# Side-chain requirements of a helical minibinder against human Mucin-6

The site considered here on human Mucin-6 (MUC6) posed a problem of mixed chemistry. Nonpolar side chains on its strands lay among loops that presented backbone polar groups and charges of both signs, so a binder had to cover the former while accommodating the latter.

Target sequence: GHCSLEGGSFVTTFDARPYRFHGTCTYILLQSPQLPEDGALMAVYDKSGVSHSETSLVAVVYLSRQDKIVISQDEVVTNNGEAKWLPYKTRNITVFRQTSTHLQMATSFGLELVVQLRPIFQAYVTVGPQFRGQTRGLCGNFNGDTTDDFTTSMGIAEGTASLFVDSWRAGNCPAALERETDPCS

Starting minibinder, 89 residues: DTLREEAERLYDEARKLMEEAIRAFEAGNFEEAFRLAMEAGRLITEAIRLAAEAIKEGDTDPWTILLLRYAEWLAELVEEFIERVAEEL

Structure prediction before any mutation:
């Protein structure tokens, strides 16, 4: 399964459903019982600096009970707040420079993340077949059916991306909590 | 945070009970599977309440929100399992 975060705000789910959103928060991209230690992949979005309505990906975070690995647009990789030299290896995770413009996080549990640093900060998530039907978050549910990929954190399938995306906010966005992500704001 | 830590412990215990319930179901011990799943449901309901309360009281740590999302997902699975076991009773 492949999920992509491209341009400033475009997402394509594991079931190939494309959508766009504008937000300035941390969002859960992927949670699954297949991720050890209650792990999740998260995406951080912020204003793109040109228009107040435009936002872009600024970091990708892998969070579990043991690790908080942050790959940010400033090209720094941290774990639990400490900057790390690449290649960086834990028991189950290796982060390394794939090319001069791309970083890769490879894992023993079937998750792979490739981050394009330049010219635009983008991310590409790949999961093995054991994840089929066992994912939730902005990357969808990986069940082969695009009609329910907009399933909220409460398990409700929505018809619009905005309600779906809002339900997957994961804090660390105090200003975003005060700003509406609805069409009216 | 004490609320977050307690929610985490209850979630962990509920998950363990569900593992036992599933093993009991696979062994044909449907009354035991039902009992274990009902207890898991009670614990996960309380875990959800505590995590949500922590967030309401100002816990902005992404981990607390992630815990709540996992607890909510587990609650759904527990409800589905209870219905499945009840069919065998």
């Amino acid at each position: 399964g492949h999920c992509s975060l491209e341009g400033g705000s475009f997402v394509t789910t594991f079931d190939a459903r494309p959508y766009r959103f504008h937000g300035t928060c941390t969002y859960i991209l992927l949670q699954s019982p297949q991720l050890p230690e209650d792990g999740a992949l998260m995406a951080v979005y912020d204003k793109s600096g040109v228009s107040h309505s435009e936002t872009s990906l600024v970091a990708v975070v892998y969070l579990s009970r043991q690790d908080k690995i942050v790959i940010s647009q400033d090209e720094v990789v941290t774990n639990n707040g400490e900057a790390k030299w690449l290649p960086y290896k834990t028991r189950n995770i290796t982060v390394f420079r794939q090319t001069s413009t791309h970083l890769q996080m490879a894992t023993s549990f079937g998750l792979e993340l490739v981050v394009q640093l330049r010219p635009i900060f983008q991310a590409y998530v790949t999961v093995g077949p054991q994840f089929r039907g066992q994912t939730r978050g902005l990357c969808g549910n990986f069940n082969g059916d695009t009609t329910d990929d907009f399933t909220t954190s409460m398990g409700i399938a929505e018809g619009t991306a905005s309600l779906f995306v809002d339900s997957w906010r994961a804090g660390n966005c105090p200003a975003a909590l005060e700003r509406e992500t609805d069409p009216c704001s | 945070d004490t609320l977050r830590e307690e929610a985490e412990r209850l979630y962990d215990e509920a998950r363990k009970l569900m593992e036992e319930a599933i093993r009991a179901f696979e062994a044909g011990n449907f009354e035991e599977a039902f009992r274990l799943a009902m207890e898991a449901g009670r614990l996960i309901t309380e875990a959800i309440r505590l995590a949500a309360e922590a967030i309401k009281e100002g816990d902005t740590d992404p981990w607390t929100i992630l815990l709540l999302r996992y607890a909510e997902w587990l609650a759904e699975l527990v409800e589905e399992f209870i219905e499945r076991v009840a069919e065998e009773l």

In the starting complex, binder helix 3 lay across the target's strands and neighbouring loops, while helix 1 faced target D38 and R65. Each step introduced mutations into the parent, meaning the best binder up to that point. Nothing was measured: the structures and effects on binding were all computed predictions, and are best read as plausible estimates.

## 1. E76->D and L77->I

Together, E76->D and L77->I in helix 3 were expected to leave affinity essentially unchanged. The shorter aspartate kept the salt bridge that binder E76 had made with target R136, suggesting that either acid could reach it. Binder position 77 had no persistent contact with the target as leucine or isoleucine. The starting design remained the parent.

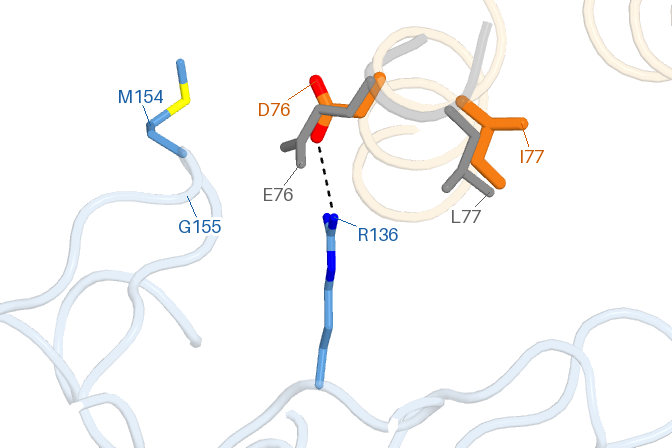
E76->D and L77->I near target R136, M154 and G155, with old side chains in gray, new ones in orange and target residues in blue. Here and below, any dashes link polar atoms that lie close in one sampled model; the text follows the consensus of the predictions, so the two can differ.

## 2. D12->S and L77->I

Pairing D12->S in helix 1 with L77->I also had little effect on predicted affinity, and neither mutation was kept. Binder D12 had formed a salt bridge with target R65 while lying close to the like-charged target D38. Serine hydrogen-bonded to that arginine instead, and binder W63 gained contact with target S64. Losing an attraction and a repulsion together may have roughly balanced out.

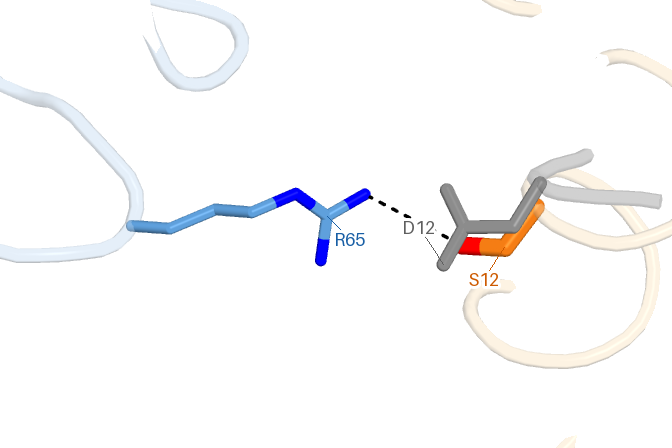
D12->S beside target R65.

## 3. L66->I and L77->I

The helix 3 mutations L66->I and L77->I were expected to reduce affinity and were discarded. Binder L66 had rested against target A40 and M42. Isoleucine preserved those contacts, reached target I28 and added a backbone hydrogen bond to target Q31, so the contacts did not explain the decline. One possibility was that β-branched isoleucine suited the helix less well than leucine, although neither mutation was tested alone.

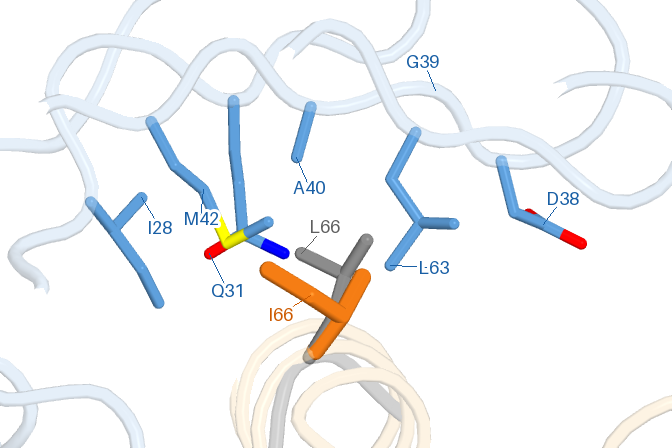
L66->I among target I28, Q31, A40, M42 and L63.

## 4. I65->Y

The single mutation I65->Y in helix 3 was expected to enhance affinity greatly, and this design became the parent. Both side chains lay against target A170 and G171, so the gain came without new partners. Alanine and glycine leave a loop's backbone accessible, and a flat aromatic ring plausibly covered that surface better than a branched aliphatic group.

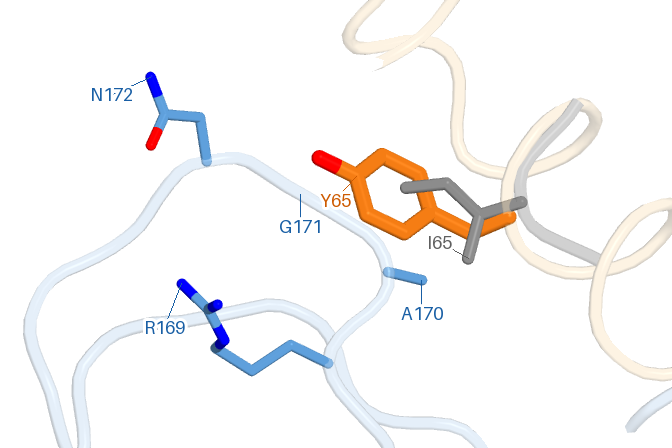
I65->Y against the target loop from R169 to N172.

## 5. E19->R, Y65->I and L77->I

Combining E19->R in helix 1 with Y65->I and L77->I was expected to reduce affinity sharply, and the parent was retained. Binder positions 19 and 77 had no lasting target partner before or after. The restored isoleucine still met target A170 and G171, and binder T60 gained contact with target N172. In light of step 4, removal of the tyrosine was the likeliest cause.

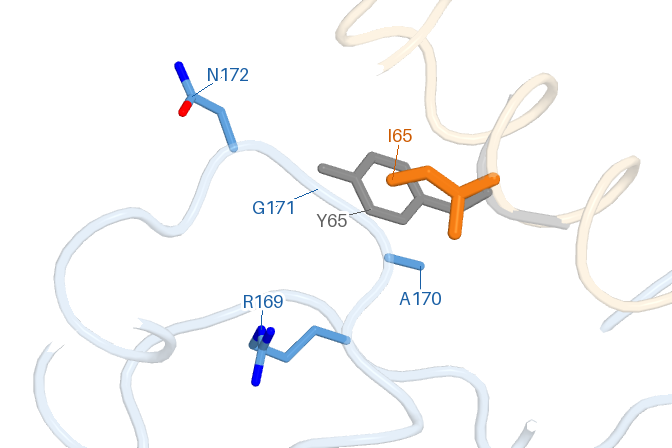
Y65->I beside target R169, A170, G171 and N172.

## 6. Y65->I, E76->Q and L77->I

A large reduction in affinity was predicted for Y65->I, E76->Q and L77->I, which were not carried forward. Binder I65 touched target A170 but lacked the tyrosine's contact with target G171. Neutral glutamine replaced the salt bridge to target R136 with a hydrogen bond. Because losing the tyrosine could account for the result, the value of the charge remained unresolved.

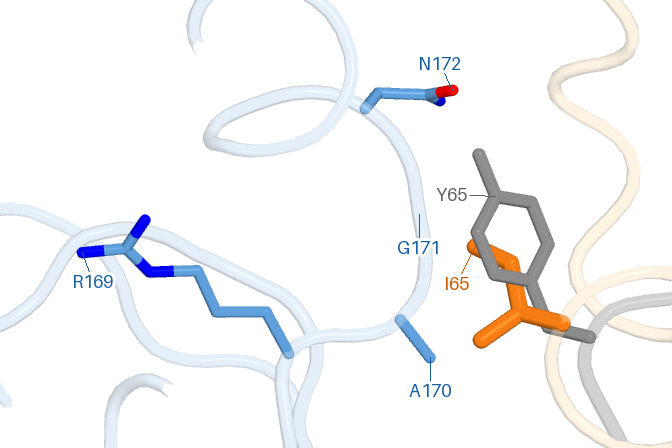
Y65->I with target residues R169 to N172.

## 7. E8->L, Y65->I and L77->I

E8->L in helix 1, made with Y65->I and L77->I, was expected to reduce affinity, so the parent stood. Binder E8 had lain along target R65 and formed a salt bridge with it, whereas leucine only grazed it. Binder I65 stayed against target A170 and G171. The decline was milder than in steps 5 and 6 despite the lost salt bridge, a difference the contacts left unexplained.

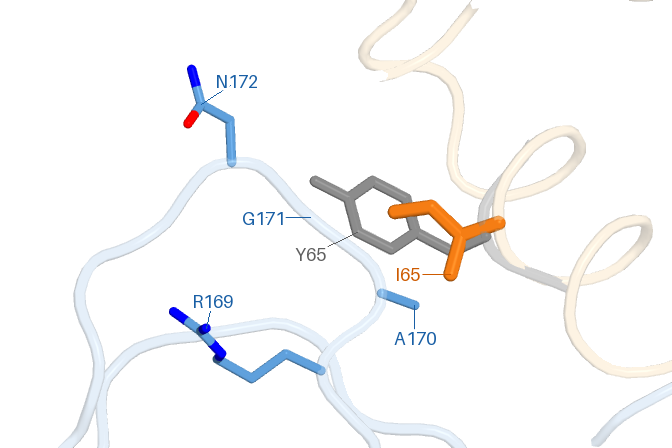
Y65->I facing target A170 and G171, flanked by target R169 and N172.

## 8. Y65->I, E72->L and L77->I

The helix 3 mutations Y65->I, E72->L and L77->I were expected to reduce affinity severely and were rejected. In the parent, binder Y65 had covered target A170 and G171, and binder E72 had lightly brushed target S153 and M154. The mutant could not be placed reliably on the target, which prevented any interpretation of its contacts.

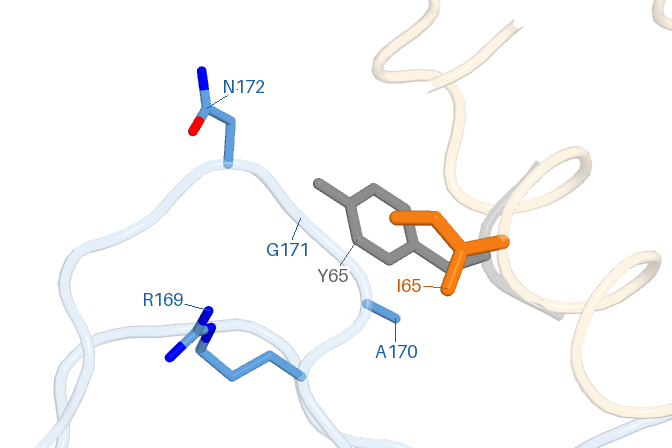
Y65->I and the target segment R169 to N172.

## 9. T60->D, Y65->I and L77->I

Predicted affinity fell when the loop mutation T60->D accompanied Y65->I and L77->I, and the parent was again kept. Binder T60 had skimmed target A170, G171 and N172, while the aspartate found no stable partner. Binder I65 still met target A170 and G171. Any effect of the aspartate was confounded with the loss of the aromatic ring.

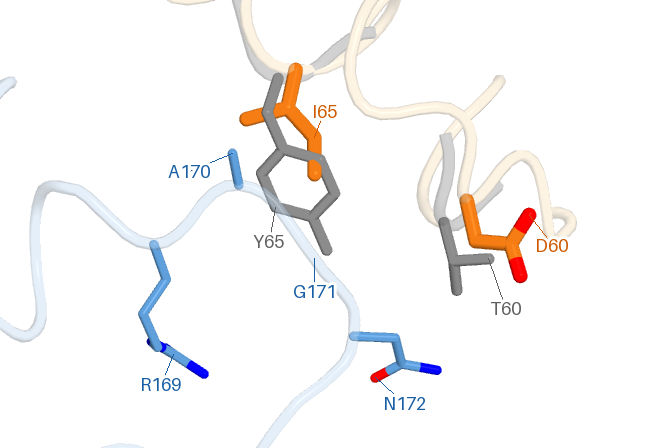
T60->D and Y65->I near target R169, A170, G171 and N172.

## 10. T60->D

On its own, T60->D was expected to enhance affinity slightly, and it was carried forward alongside Y65. Where threonine had made only glancing contact, aspartate settled against target N172, and binder Y65 extended its contacts to target R169. The small polar side chain may have helped seat this end of helix 3 against the target loop. Its modest benefit showed that a useful mutation could be hidden within an unfavourable combination such as that of step 9.

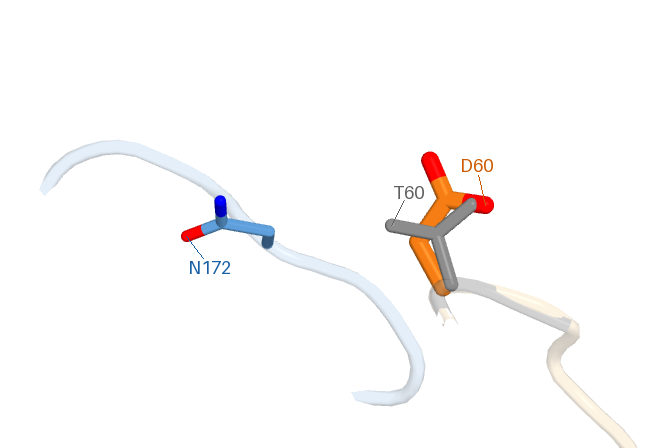
T60->D beside target N172.

## 11. W73->Y

The aromatic exchange W73->Y in helix 3 was expected to reduce affinity greatly and was not adopted. Tryptophan had spanned two target segments, Q31 to P33 and Q134 to R136, whereas tyrosine reached only target P33 and R136. Binder R15 also lost its salt bridge with target D38, although binder R69 gained a hydrogen bond to target S153. A single ring was apparently too small to replace the broad indole.

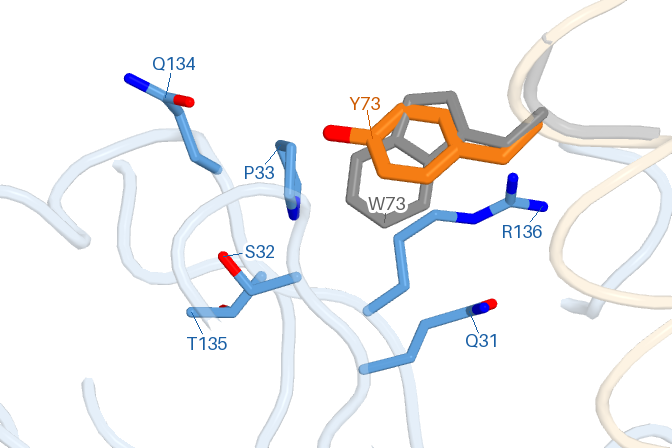
W73->Y between target segments Q31 to P33 and Q134 to R136.

## 12. D60->E, Y65->I and L77->I

With D60->E, Y65->I and L77->I, affinity was expected to decrease, leaving the parent in place. Glutamate preserved the contact with target N172, and binder R69 gained a hydrogen bond to target S153. Isoleucine still met target A170 and G171, but lacked the parent tyrosine's contact with target R169 and its hydrogen bond to the backbone of target G171. Those losses offered the most plausible explanation, though the glutamate's effect was not isolated.

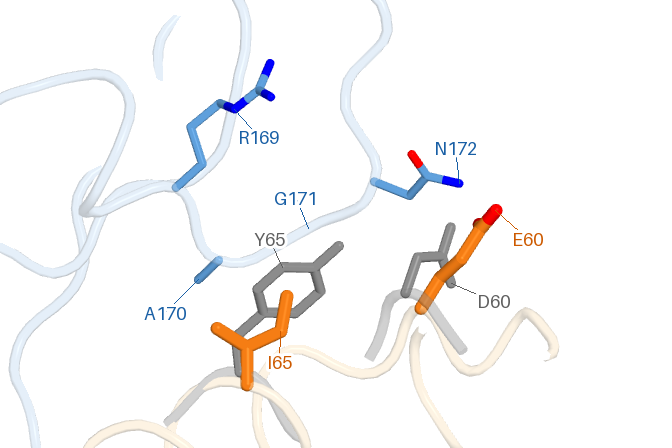
D60->E and Y65->I along target R169 to N172.

## 13. Y11->F, M38->K and T45->E

Y11->F in helix 1, together with M38->K and T45->E in helix 2, was expected to enhance affinity slightly, and all three entered the parent. Binder Y11 had contacted and hydrogen-bonded to target D38. Phenylalanine, lacking the hydroxyl, made only marginal contact with target D38 and R65. Neither helix 2 position engaged the target consistently before or after. The contacts therefore did not account for the gain, and no individual mutation could be credited.

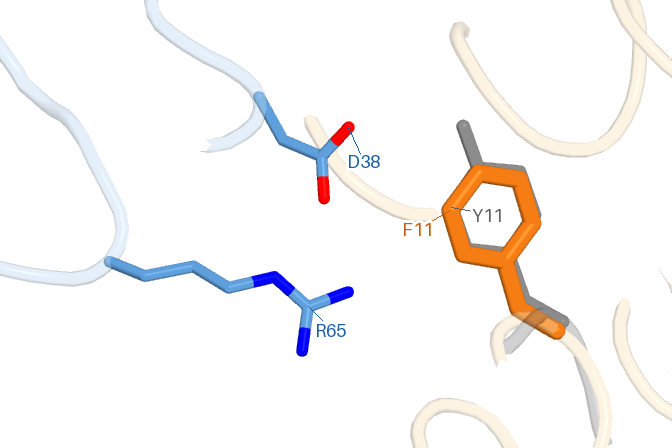
Y11->F near target D38 and R65.

## 14. R15->N and W73->K

R15->N in helix 1 and W73->K in helix 3 were together expected to reduce affinity steeply, and both were discarded. Binder R15 had paired with target D38 while lying near the like-charged target R65, and binder W73 had bridged the segments around target P33 and R136. The mutant adopted a different pose, in which asparagine hydrogen-bonded to target R17 and the backbone of target P18, and lysine leaned on that proline. As in step 11, removing the indole probably cost an anchor, but either mutation could have contributed.

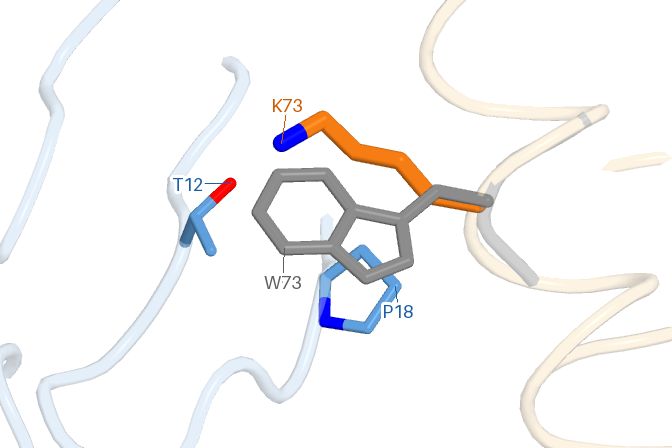
W73->K near target T12 and P18, with the old binder superimposed on the new pose.

## The resulting design and the preferences of the site

The best design came from step 13 and carried Y11->F, M38->K, T45->E, T60->D and I65->Y. Its interface was predicted with confidence, and its expected affinity was far above that of the starting design.

Final sequence: DTLREEAERLFDEARKLMEEAIRAFEAGNFEEAFRLAKEAGRLIEEAIRLAAEAIKEGDDDPWTYLLLRYAEWLAELVEEFIERVAEEL

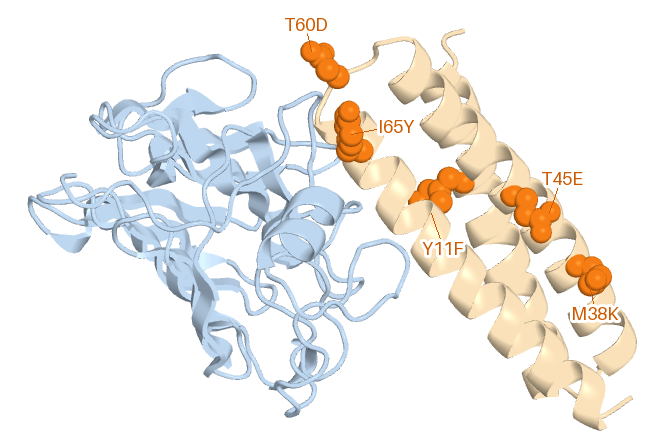
The whole final complex, with the target in pale blue, the binder in pale orange and side chains that differ from the start as orange spheres.

The predictions favoured an interface carried by binder helix 3, with the clearest evidence for two aromatic residues. Tyrosine at position 65 covered target R169 to G171 and hydrogen-bonded to that loop's backbone, while tryptophan at position 73 spanned the segments around target P33 and R136. Aspartate at binder position 60 added a small benefit beside target N172.

Other preferences were inferred mainly from the modelled complex. Binder P62, W63 and L66 supplied nonpolar surface for the patch formed by target A40, M42 and L63. Binder R69 lay against target I28, S153 and W168, and binder Y70 hydrogen-bonded to the backbone of target S32 and G39. Complementary charges completed the interface: binder E8 and D12 paired with target R65, binder R15 with target D38, and binder E76 with target R136. Serine at binder position 12 and aspartate at 76 appeared to be tolerated.

Above all, the predictions argued against returning binder position 65 to isoleucine or replacing binder W73 with a smaller side chain, even an aromatic one. More tentatively, they favoured leucine over isoleucine at binder position 66.